# Fitting a nanobody to an Azoarcus anti-anti-sigma factor

This site asks a binder to cover a greasy, largely helical surface while also satisfying the polar side chains and exposed backbone around it. Burying hydrocarbon generally helps, but burying a polar group without a partner carries a cost.

The target is an anti-anti-sigma factor from Azoarcus: MSHPADTDQPDAEDRLRVALTGDVDIYAAETLKAQLLDQLLRTRVLELDLAEVSLIDTAGMQILVLLKRTAEREGRELRLSQHSATAAEAIQFLGLGPFFGDPLPIQPQWT

The starting binder is a nanobody: DVQLQASGGGSVQAGGSLRLSCVASQNLSSFGAVGWYRQVPGSQRERVALIWFDDETFAGSVEGRFTISRDNAKNSIYLQMNNLKPEDSAVYYCRAFNRKFYWGQGTQVTVSS

Predicted structure:
């Protein structure tokens, strides 16, 4: 028979996980911005899986910054995870690691 | 391919000034982000100053002492360094980014007390 310990599991958070794939760049920017903002505003936590991001340009990075700022303003949470090497390098290059607050993989030295 | 050539380093006493220049081999206006980094041997590279579209950001240790600018007509990025301190001694690198990362040889800055 169940007892209070069976109800100690954390409740599932209202969370949406979205995988970004391919080129996150100026050509995709307006579509991705609209989609991701809509999804962010429908959930408490939006997680973006970056494993399949093959390229991200400065416009793509601006979308991620906009999402983070919007999440903070609206009392929601944006999480970035599974960073591809190119996504992690872009975040590090722009100095945005502390801004996003998500763990980054160890980066190769710049040469 | 884009090449970046940094220059303007040298030796200066504490309190002095230096201006670093970085010339790109191609159209600089195509880059959404340009900036300066520095490295002391044996340490990780530190972002010093960055222009990202219309925003400028600085490392806390240099804020108020350094300014960054870009001149797209001359394909150049500049770092004006004022009130230099011994801890500013490092090799300085310029970098540029839109879809791919570009960088060049560093220029040495040495600040003696």
């Amino acid at each position: 028979m169940s007892h209070p310990a069976d109800t100690d599991q954390p409740d599932a958070e209202d969370r949406l996980r979205v995988a970004l794939t391919g080129d996150v760049d100026i050509y995709a920017a307006e579509t991705l911005k609209a989609q991701l903002l809509d999804q962010l505003l429908r959930t408490r936590v939006l997680e973006l899986d970056l494993a399949e991001v093959s390229l991200i340009d400065t416009a793509g990075m601006q979308i991620l910054v906009l999402l983070k700022r919007t999440a903070e303003r609206e009392g929601r949470e944006l999480r970035l995870s599974q960073h591809s090497a190119t996504a992690a390098e872009a975040i590090q290059f722009l100095g945005l690691g502390p801004f996003f607050g998500d763990p980054l993989p160890i980066q190769p030295q710049w040469t | 391919d884009v090449q970046l050539q940094a220059s303007g380093g040298g030796s200066v006493q504490a309190g002095g000034s230096l201006r670093l220049s970085c010339v790109a081999s191609q159209n600089l206006s195509s880059f959404g982000a340009v900036g300066w980094y520095r490295q002391v041997p044996g340490s990780q590279r530190e972002r010093v100053a960055l222009i990202w579209f219309d925003d400028e950001t600085f490392a806390g240790s240099v804020e108020g002492r350094f300014t960054i600018s870009r001149d797209n007509a001359k394909n150049s990025i500049y770092l004006q360094m004022n009130n230099l301190k011994p801890e500013d001694s490092a090799v300085y690198y310029c970098r540029a980014f839109n879809r791919k990362f570009y960088w060049g040889q560093g220029t040495q800055v040495t600040v003696s007390s």

All structures and outcomes here are computational predictions, untested by experiment. Numbering runs sequentially along each chain rather than following an antibody scheme, and substitutions always refer to the binder.

At the outset, the nanobody's CDR2 loop rests against target Met61, Gln62 and Val65. Its CDR3 loop stretches from target Asp57 to Phe93, and its framework reaches target Trp110. Each round modifies the running best, initially this starting design.

## CDR3 and its neighbors

Round 1 tries Phe53Ile/Phe97Trp, and the design ranks about the same. In CDR2, Ile53 keeps the old contact with target Gln62 but gives up Thr58. In CDR3, Trp97 covers the same target residues as phenylalanine: Asp57, Thr58, Ala90, Phe93 and Leu94. The larger ring finds no new partner, and the starting design remains the running best.

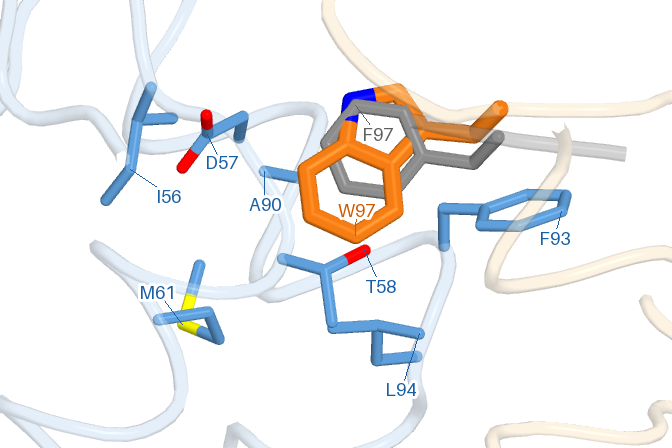
Phe97Trp is shown near target Thr58, Phe93 and Leu94, with the old side chain gray, the new one orange and target residues blue. Each close-up shows one of several predicted models, with close polar atoms joined by dashes; the text follows the consensus of the predictions, so the two can differ.

In round 2, Arg95Lys/Ala96Arg is strongly disfavored by the calculation. Binder Arg95 had rested on target Phe93 and Trp110, while Ala96 only grazed Phe93. The variant has no reliable docked arrangement. Lysine keeps the charge but lacks arginine's flat guanidinium group, which suits aromatic surfaces, though the added bulk at 96 could equally be responsible.

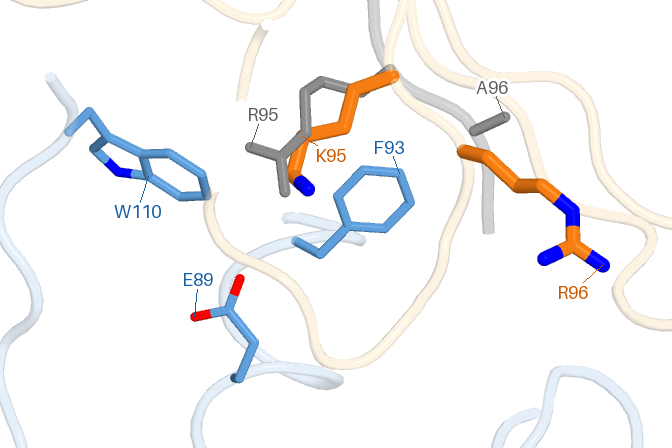
Arg95Lys/Ala96Arg is shown with target Glu89, Phe93 and Trp110.

Ala33Thr/Phe97Val, in round 3, is expected to be a far weaker binder and cannot be placed with confidence. Valine would cover much less of the nonpolar patch around target Phe93 and Leu94 than Phe97 does. Threonine meanwhile adds a branch in CDR1, where Ala33 sat just within reach of that patch.

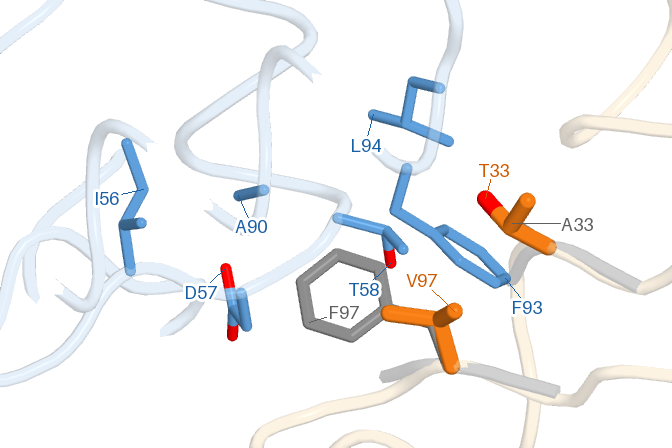
Ala33Thr/Phe97Val is laid onto the earlier pose beside target Thr58, Phe93 and Leu94.

## CDR2 and the helix around target Gln62

Round 4 introduces Trp52Met/Phe53Ile, which ranks far better. Met52 keeps tryptophan's contacts with target Met61, Gln62 and Val65, releases Leu94 and Leu96, and adds Thr58. Ile53 touches target Thr58 and Gln62, as phenylalanine did. The framework also adjusts: Tyr37 moves its hydrogen bond from the backbone of target Phe93 to that of Leu94, and Arg47 bonds to the backbone of target Gly95.

Flexible methionine may let the surfaces settle together better than a rigid indole does, although neither substitution is tested alone. This becomes the running best.

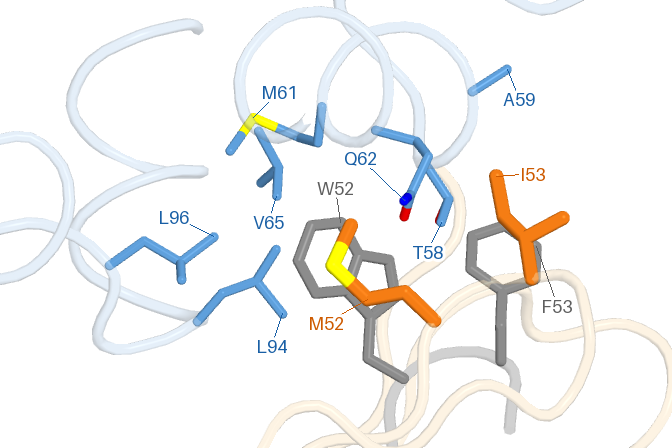
Trp52Met/Phe53Ile is shown against target Thr58, Met61, Gln62 and Val65.

With Asp55Glu/Thr57Val, round 5 is expected to enhance affinity. Neither original CDR2 residue had a steady contact. Glu55 now lies along target Gln62 and Val65, bonds to Gln62 through its backbone, and forms a salt bridge with target Arg69, plausibly thanks to its extra methylene. Val57 replaces a hydroxyl with a methyl and meets target Phe99.

Binder Asp54 also engages target Gln62, and binder Ala33 gains a backbone hydrogen bond to target Thr58, while CDR3 loses some contact there. Both substitutions are carried forward.

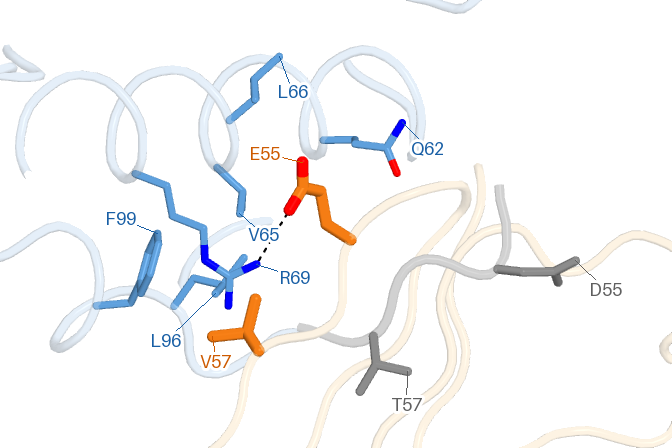
Asp55Glu/Thr57Val is shown near target Gln62, Arg69 and Phe99, with the old binder laid onto the new pose.

The calculation strongly disfavors Gly32Thr/Glu56Asn in round 6 and finds no dependable pose. Binder Gly32 had only brushed target Thr58, and binder Glu56 bonded to target Arg69 through its backbone, which asparagine could also do. Those contacts explain little, so lost loop flexibility or lost negative charge are only possibilities.

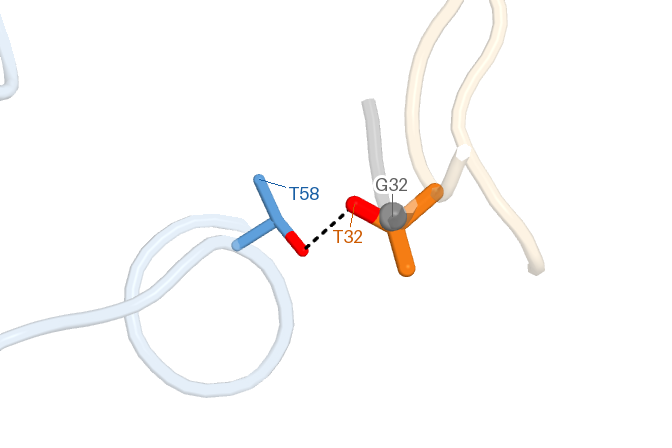
Gly32Thr is shown beside target Thr58.

Round 7, Glu55Tyr/Arg95Glu, ranks far worse, again without a credible complex. Tyrosine cannot reproduce Glu55's salt bridge to target Arg69. Binder Arg95 had been hydrogen bonding to the backbone of target Phe93, and glutamate is ill suited to donate such a bond. Either loss could matter.

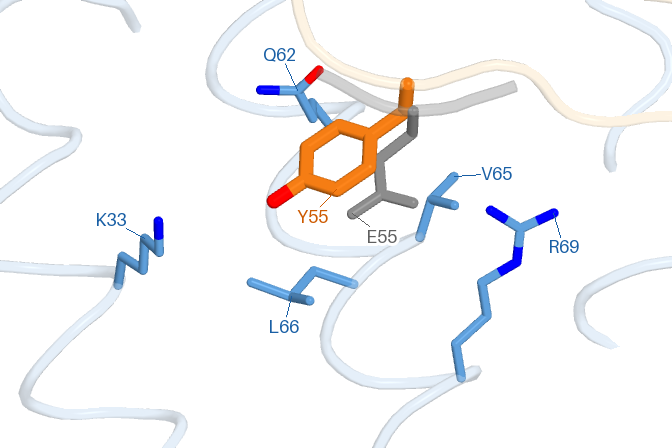
Glu55Tyr is laid onto the earlier pose near target Gln62, Val65 and Arg69.

## The surface from target Thr58 to Phe93

Gly32Ile/Arg95Ser is expected to reduce affinity sharply in round 8, and its placement is unresolved. Serine is probably too short to replace Arg95 against target Phe93. Isoleucine puts a branched side chain where glycine had none, close to target Thr58, and may strain CDR1.

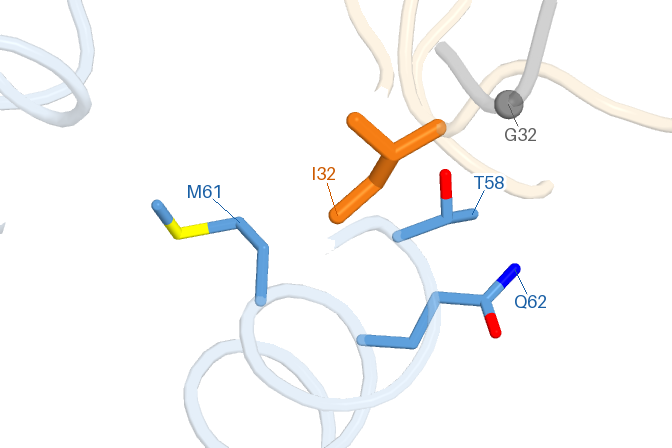
Gly32Ile is shown with target Thr58, Met61 and Gln62.

Round 9 makes the CDR3 substitutions Phe101Val/Tyr102Phe and yields a design expected to bind far more weakly. Phe101 had spanned target Glu89, Ala90, Phe93 and Trp110, whereas valine merely skims Phe93. Tyr102's marginal contact with target Phe93 also disappears. The loss of broad aromatic coverage at 101 seems the likelier cause.

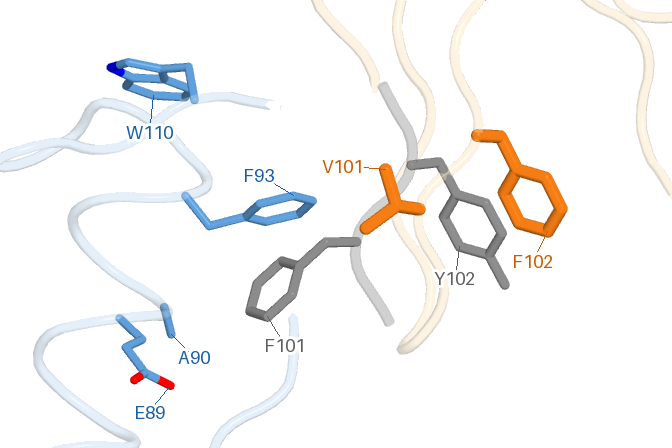
Phe101Val/Tyr102Phe is shown beside target Glu89, Ala90, Phe93 and Trp110.

In round 10, Phe31Arg/Phe97Trp is favored by the calculation. Arg31 in CDR1 reaches target Ile26, where phenylalanine had no steady partner. Trp97 retains the previous contacts and extends its packing to target Ile56, Thr58 and Met61.

Tryptophan found no extra partners in round 1, so the remodeled CDR2 may have changed how it sits, although Arg31 could account for the gain. The pair joins the running best.

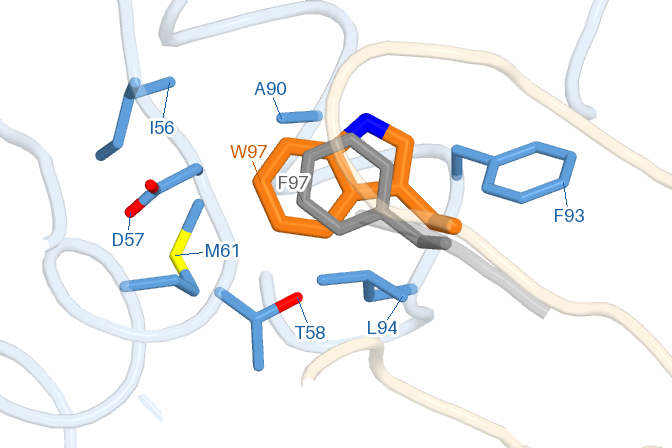
Phe97Trp is shown among target Ile56, Thr58, Met61, Phe93 and Leu94.

Gly32Tyr/Ala96Thr ranks worse in round 11. Despite their added size, the new residues still only graze target Thr58 and Phe93, respectively. Elsewhere, binder Phe101 and Trp103 lose target Trp110, and binder Arg99 stops packing against target Asp57. The cost may be indirect, arising from shifted loops.

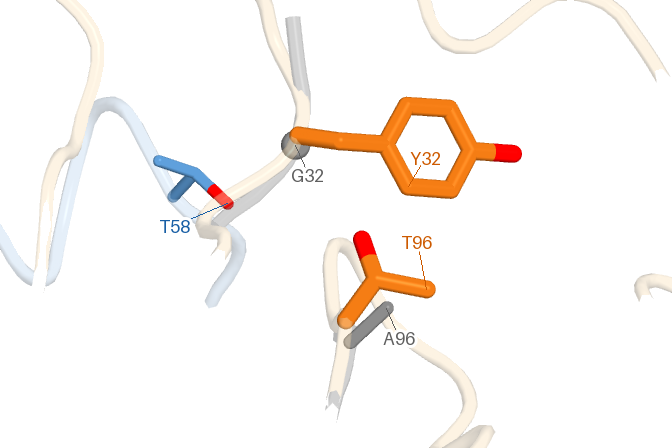
Gly32Tyr/Ala96Thr is shown with target Thr58.

Round 12 tests Glu55Met/Arg95Asn, which is expected to reduce affinity greatly. Met55 still lies on target Gln62 and Val65, but the salt bridge to Arg69, the backbone bond to Gln62 and the Leu66 contact are gone. Asn95 scarcely reaches target Phe93 and makes no hydrogen bond to it. Nonpolar contact alone appears a poor replacement for these polar links.

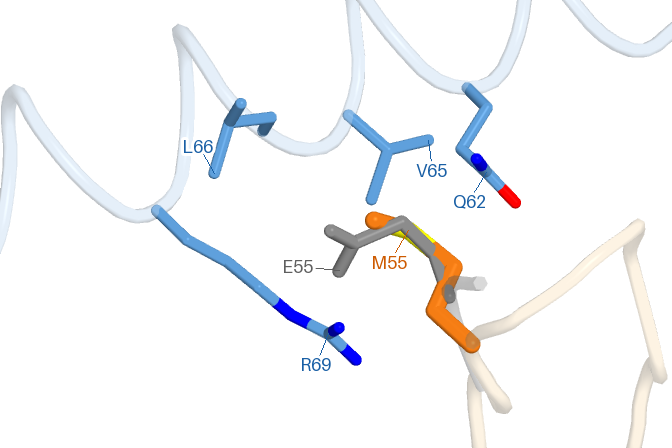
Glu55Met is shown beside target Gln62, Val65, Leu66 and Arg69.

Arg31Asn/Arg95Tyr, in round 13, is expected to be a weaker binder. Asn31 preserves the contact with target Ile26. Tyr95 bonds to the backbone of target Leu94 instead of Phe93 and gives up arginine's packing, while binder Tyr37 loses its own hold on Leu94. The two tyrosines may be competing for one partner.

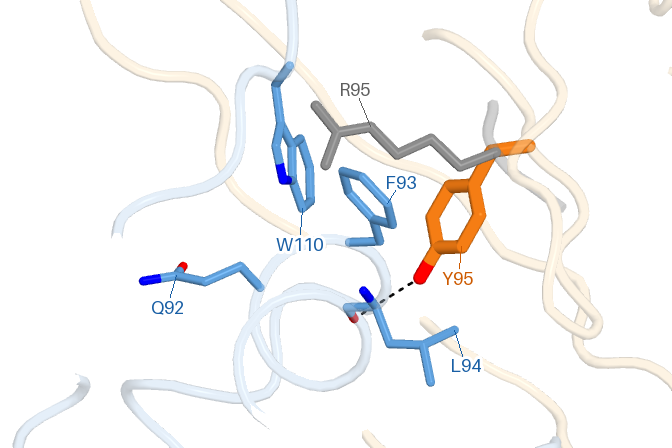
Arg95Tyr is shown near target Phe93, Leu94 and Trp110.

Round 14 brings Ala33Leu/Arg99Tyr, which ranks far worse and has no trustworthy pose. Ala33 bonded to target Thr58 through its backbone, a close approach that leucine may obstruct. In CDR3, Arg99 lay against target Leu55 and Asp57, and tyrosine removes a positive charge from that acidic neighborhood.

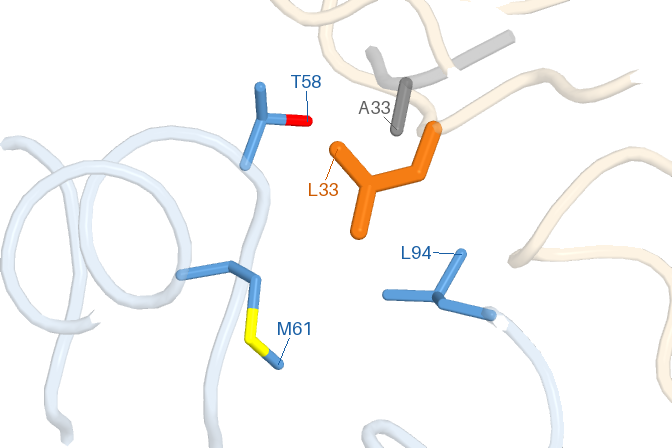
Ala33Leu is shown with target Thr58, Met61 and Leu94.

## The central patch and the CDR2 flank

The calculation heavily disfavors Ala33Leu/Ile53Tyr in round 15, leaving the docking uncertain. Ile53 had fitted against target Thr58 and Ala59, with its backbone bonded to Gln62. Tyrosine might crowd that spot, but phenylalanine was accommodated there earlier. Leu33, shared with round 14, is a reasonable suspect.

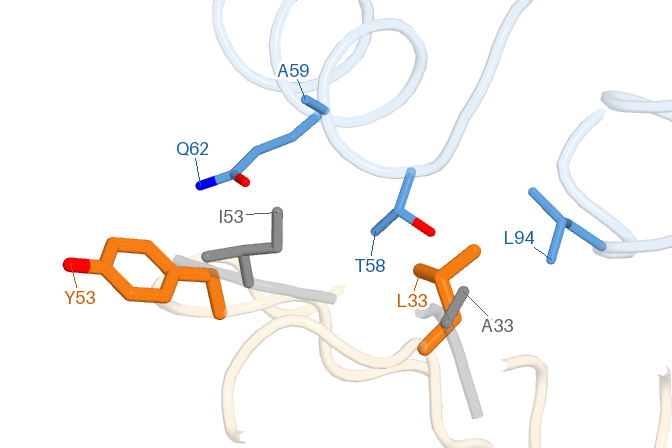
Ala33Leu/Ile53Tyr is shown near target Thr58, Ala59, Gln62 and Leu94.

In round 16, Gly32Tyr/Trp97Thr is expected to bind much more weakly. Tyr32 again only brushes target Thr58. Thr97 makes glancing contact with target Thr58 and Leu94, abandoning the broad surface that tryptophan covered. The drop exceeds that of round 11, which also carried Tyr32, suggesting that the missing ring matters.

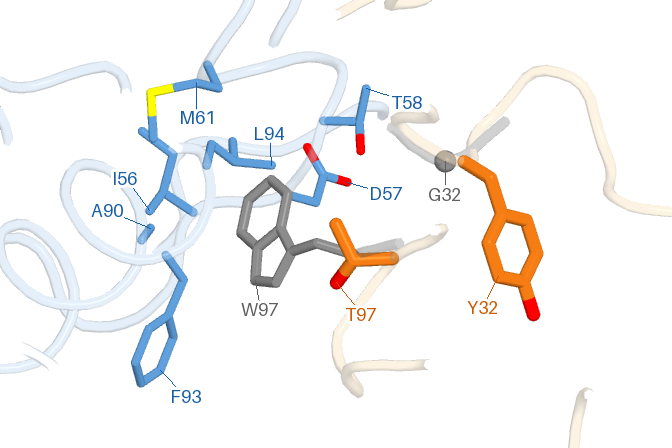
Gly32Tyr/Trp97Thr is shown with target Thr58, Met61, Phe93 and Leu94.

Leu50Arg/Trp97His ranks far worse in round 17, with no convincing complex. Leu50 in CDR2 had rested on target Leu94 and Leu96, so arginine would bring charge onto a greasy surface. Histidine keeps a ring at 97, but a smaller, more polar one. Both plausibly undermine hydrophobic packing.

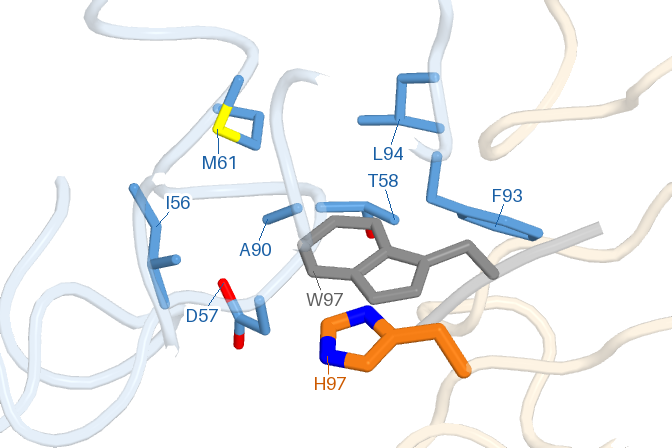
Trp97His is shown among target Ile56, Met61, Ala90, Phe93 and Leu94.

Round 18, Val57Thr/Tyr102Ser, is expected to reduce affinity markedly. Thr57 still touches target Phe99, though with a more polar side chain, and Ser102 loses a slight contact with target Phe93. These local differences hardly explain so large a drop. Wider rearrangement may contribute, since binder Asp54 loses a hydrogen bond to target Gln62 and binder Arg95 stops packing on target Phe93.

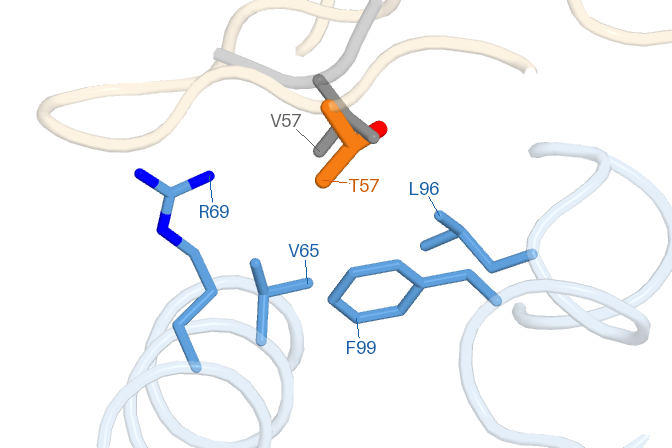
Val57Thr is shown near target Val65, Arg69, Leu96 and Phe99.

## What this target wants from a binder

The overall best is the round 10 design, carrying Phe31Arg/Trp52Met/Phe53Ile/Asp55Glu/Thr57Val/Phe97Trp. It ranks far better than the start, and its interface is predicted with confidence.

Its sequence is: DVQLQASGGGSVQAGGSLRLSCVASQNLSSRGAVGWYRQVPGSQRERVALIMIDEEVFAGSVEGRFTISRDNAKNSIYLQMNNLKPEDSAVYYCRAWNRKFYWGQGTQVTVSS

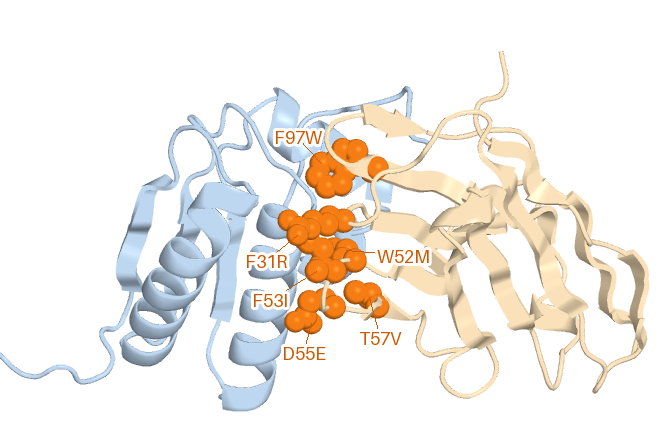
The whole final complex is shown with the target pale blue, the binder pale orange and side chains that differ from the start as orange spheres.

The predictions favor a large hydrophobic ring at binder position 97, covering the patch from target Ile56 and Met61 to Phe93 and Leu94. Binder Phe101 and Leu50 extend this nonpolar cover toward target Trp110 and Leu96. In CDR2, they favor flexible Met52 with aliphatic Ile53 along the Gln62 helix, and nonpolar Val57 against target Phe99.

Around that core, the favored design has a long acidic side chain at binder 55 for target Arg69, and arginine at binder 95 for the ring and backbone of target Phe93. Binder Arg99 sits beside target Asp57, Arg31 reaches target Ile26, and framework Tyr37 and Arg47 bond to exposed target backbone.

The predictions argue against enlarging binder Gly32, Ala33 or Ala96, putting small residues at 97 or 101, placing charge at 50, or giving up Glu55 or Arg95. Because every substitution was tried with a partner, these preferences are inferences from pairs rather than isolated effects.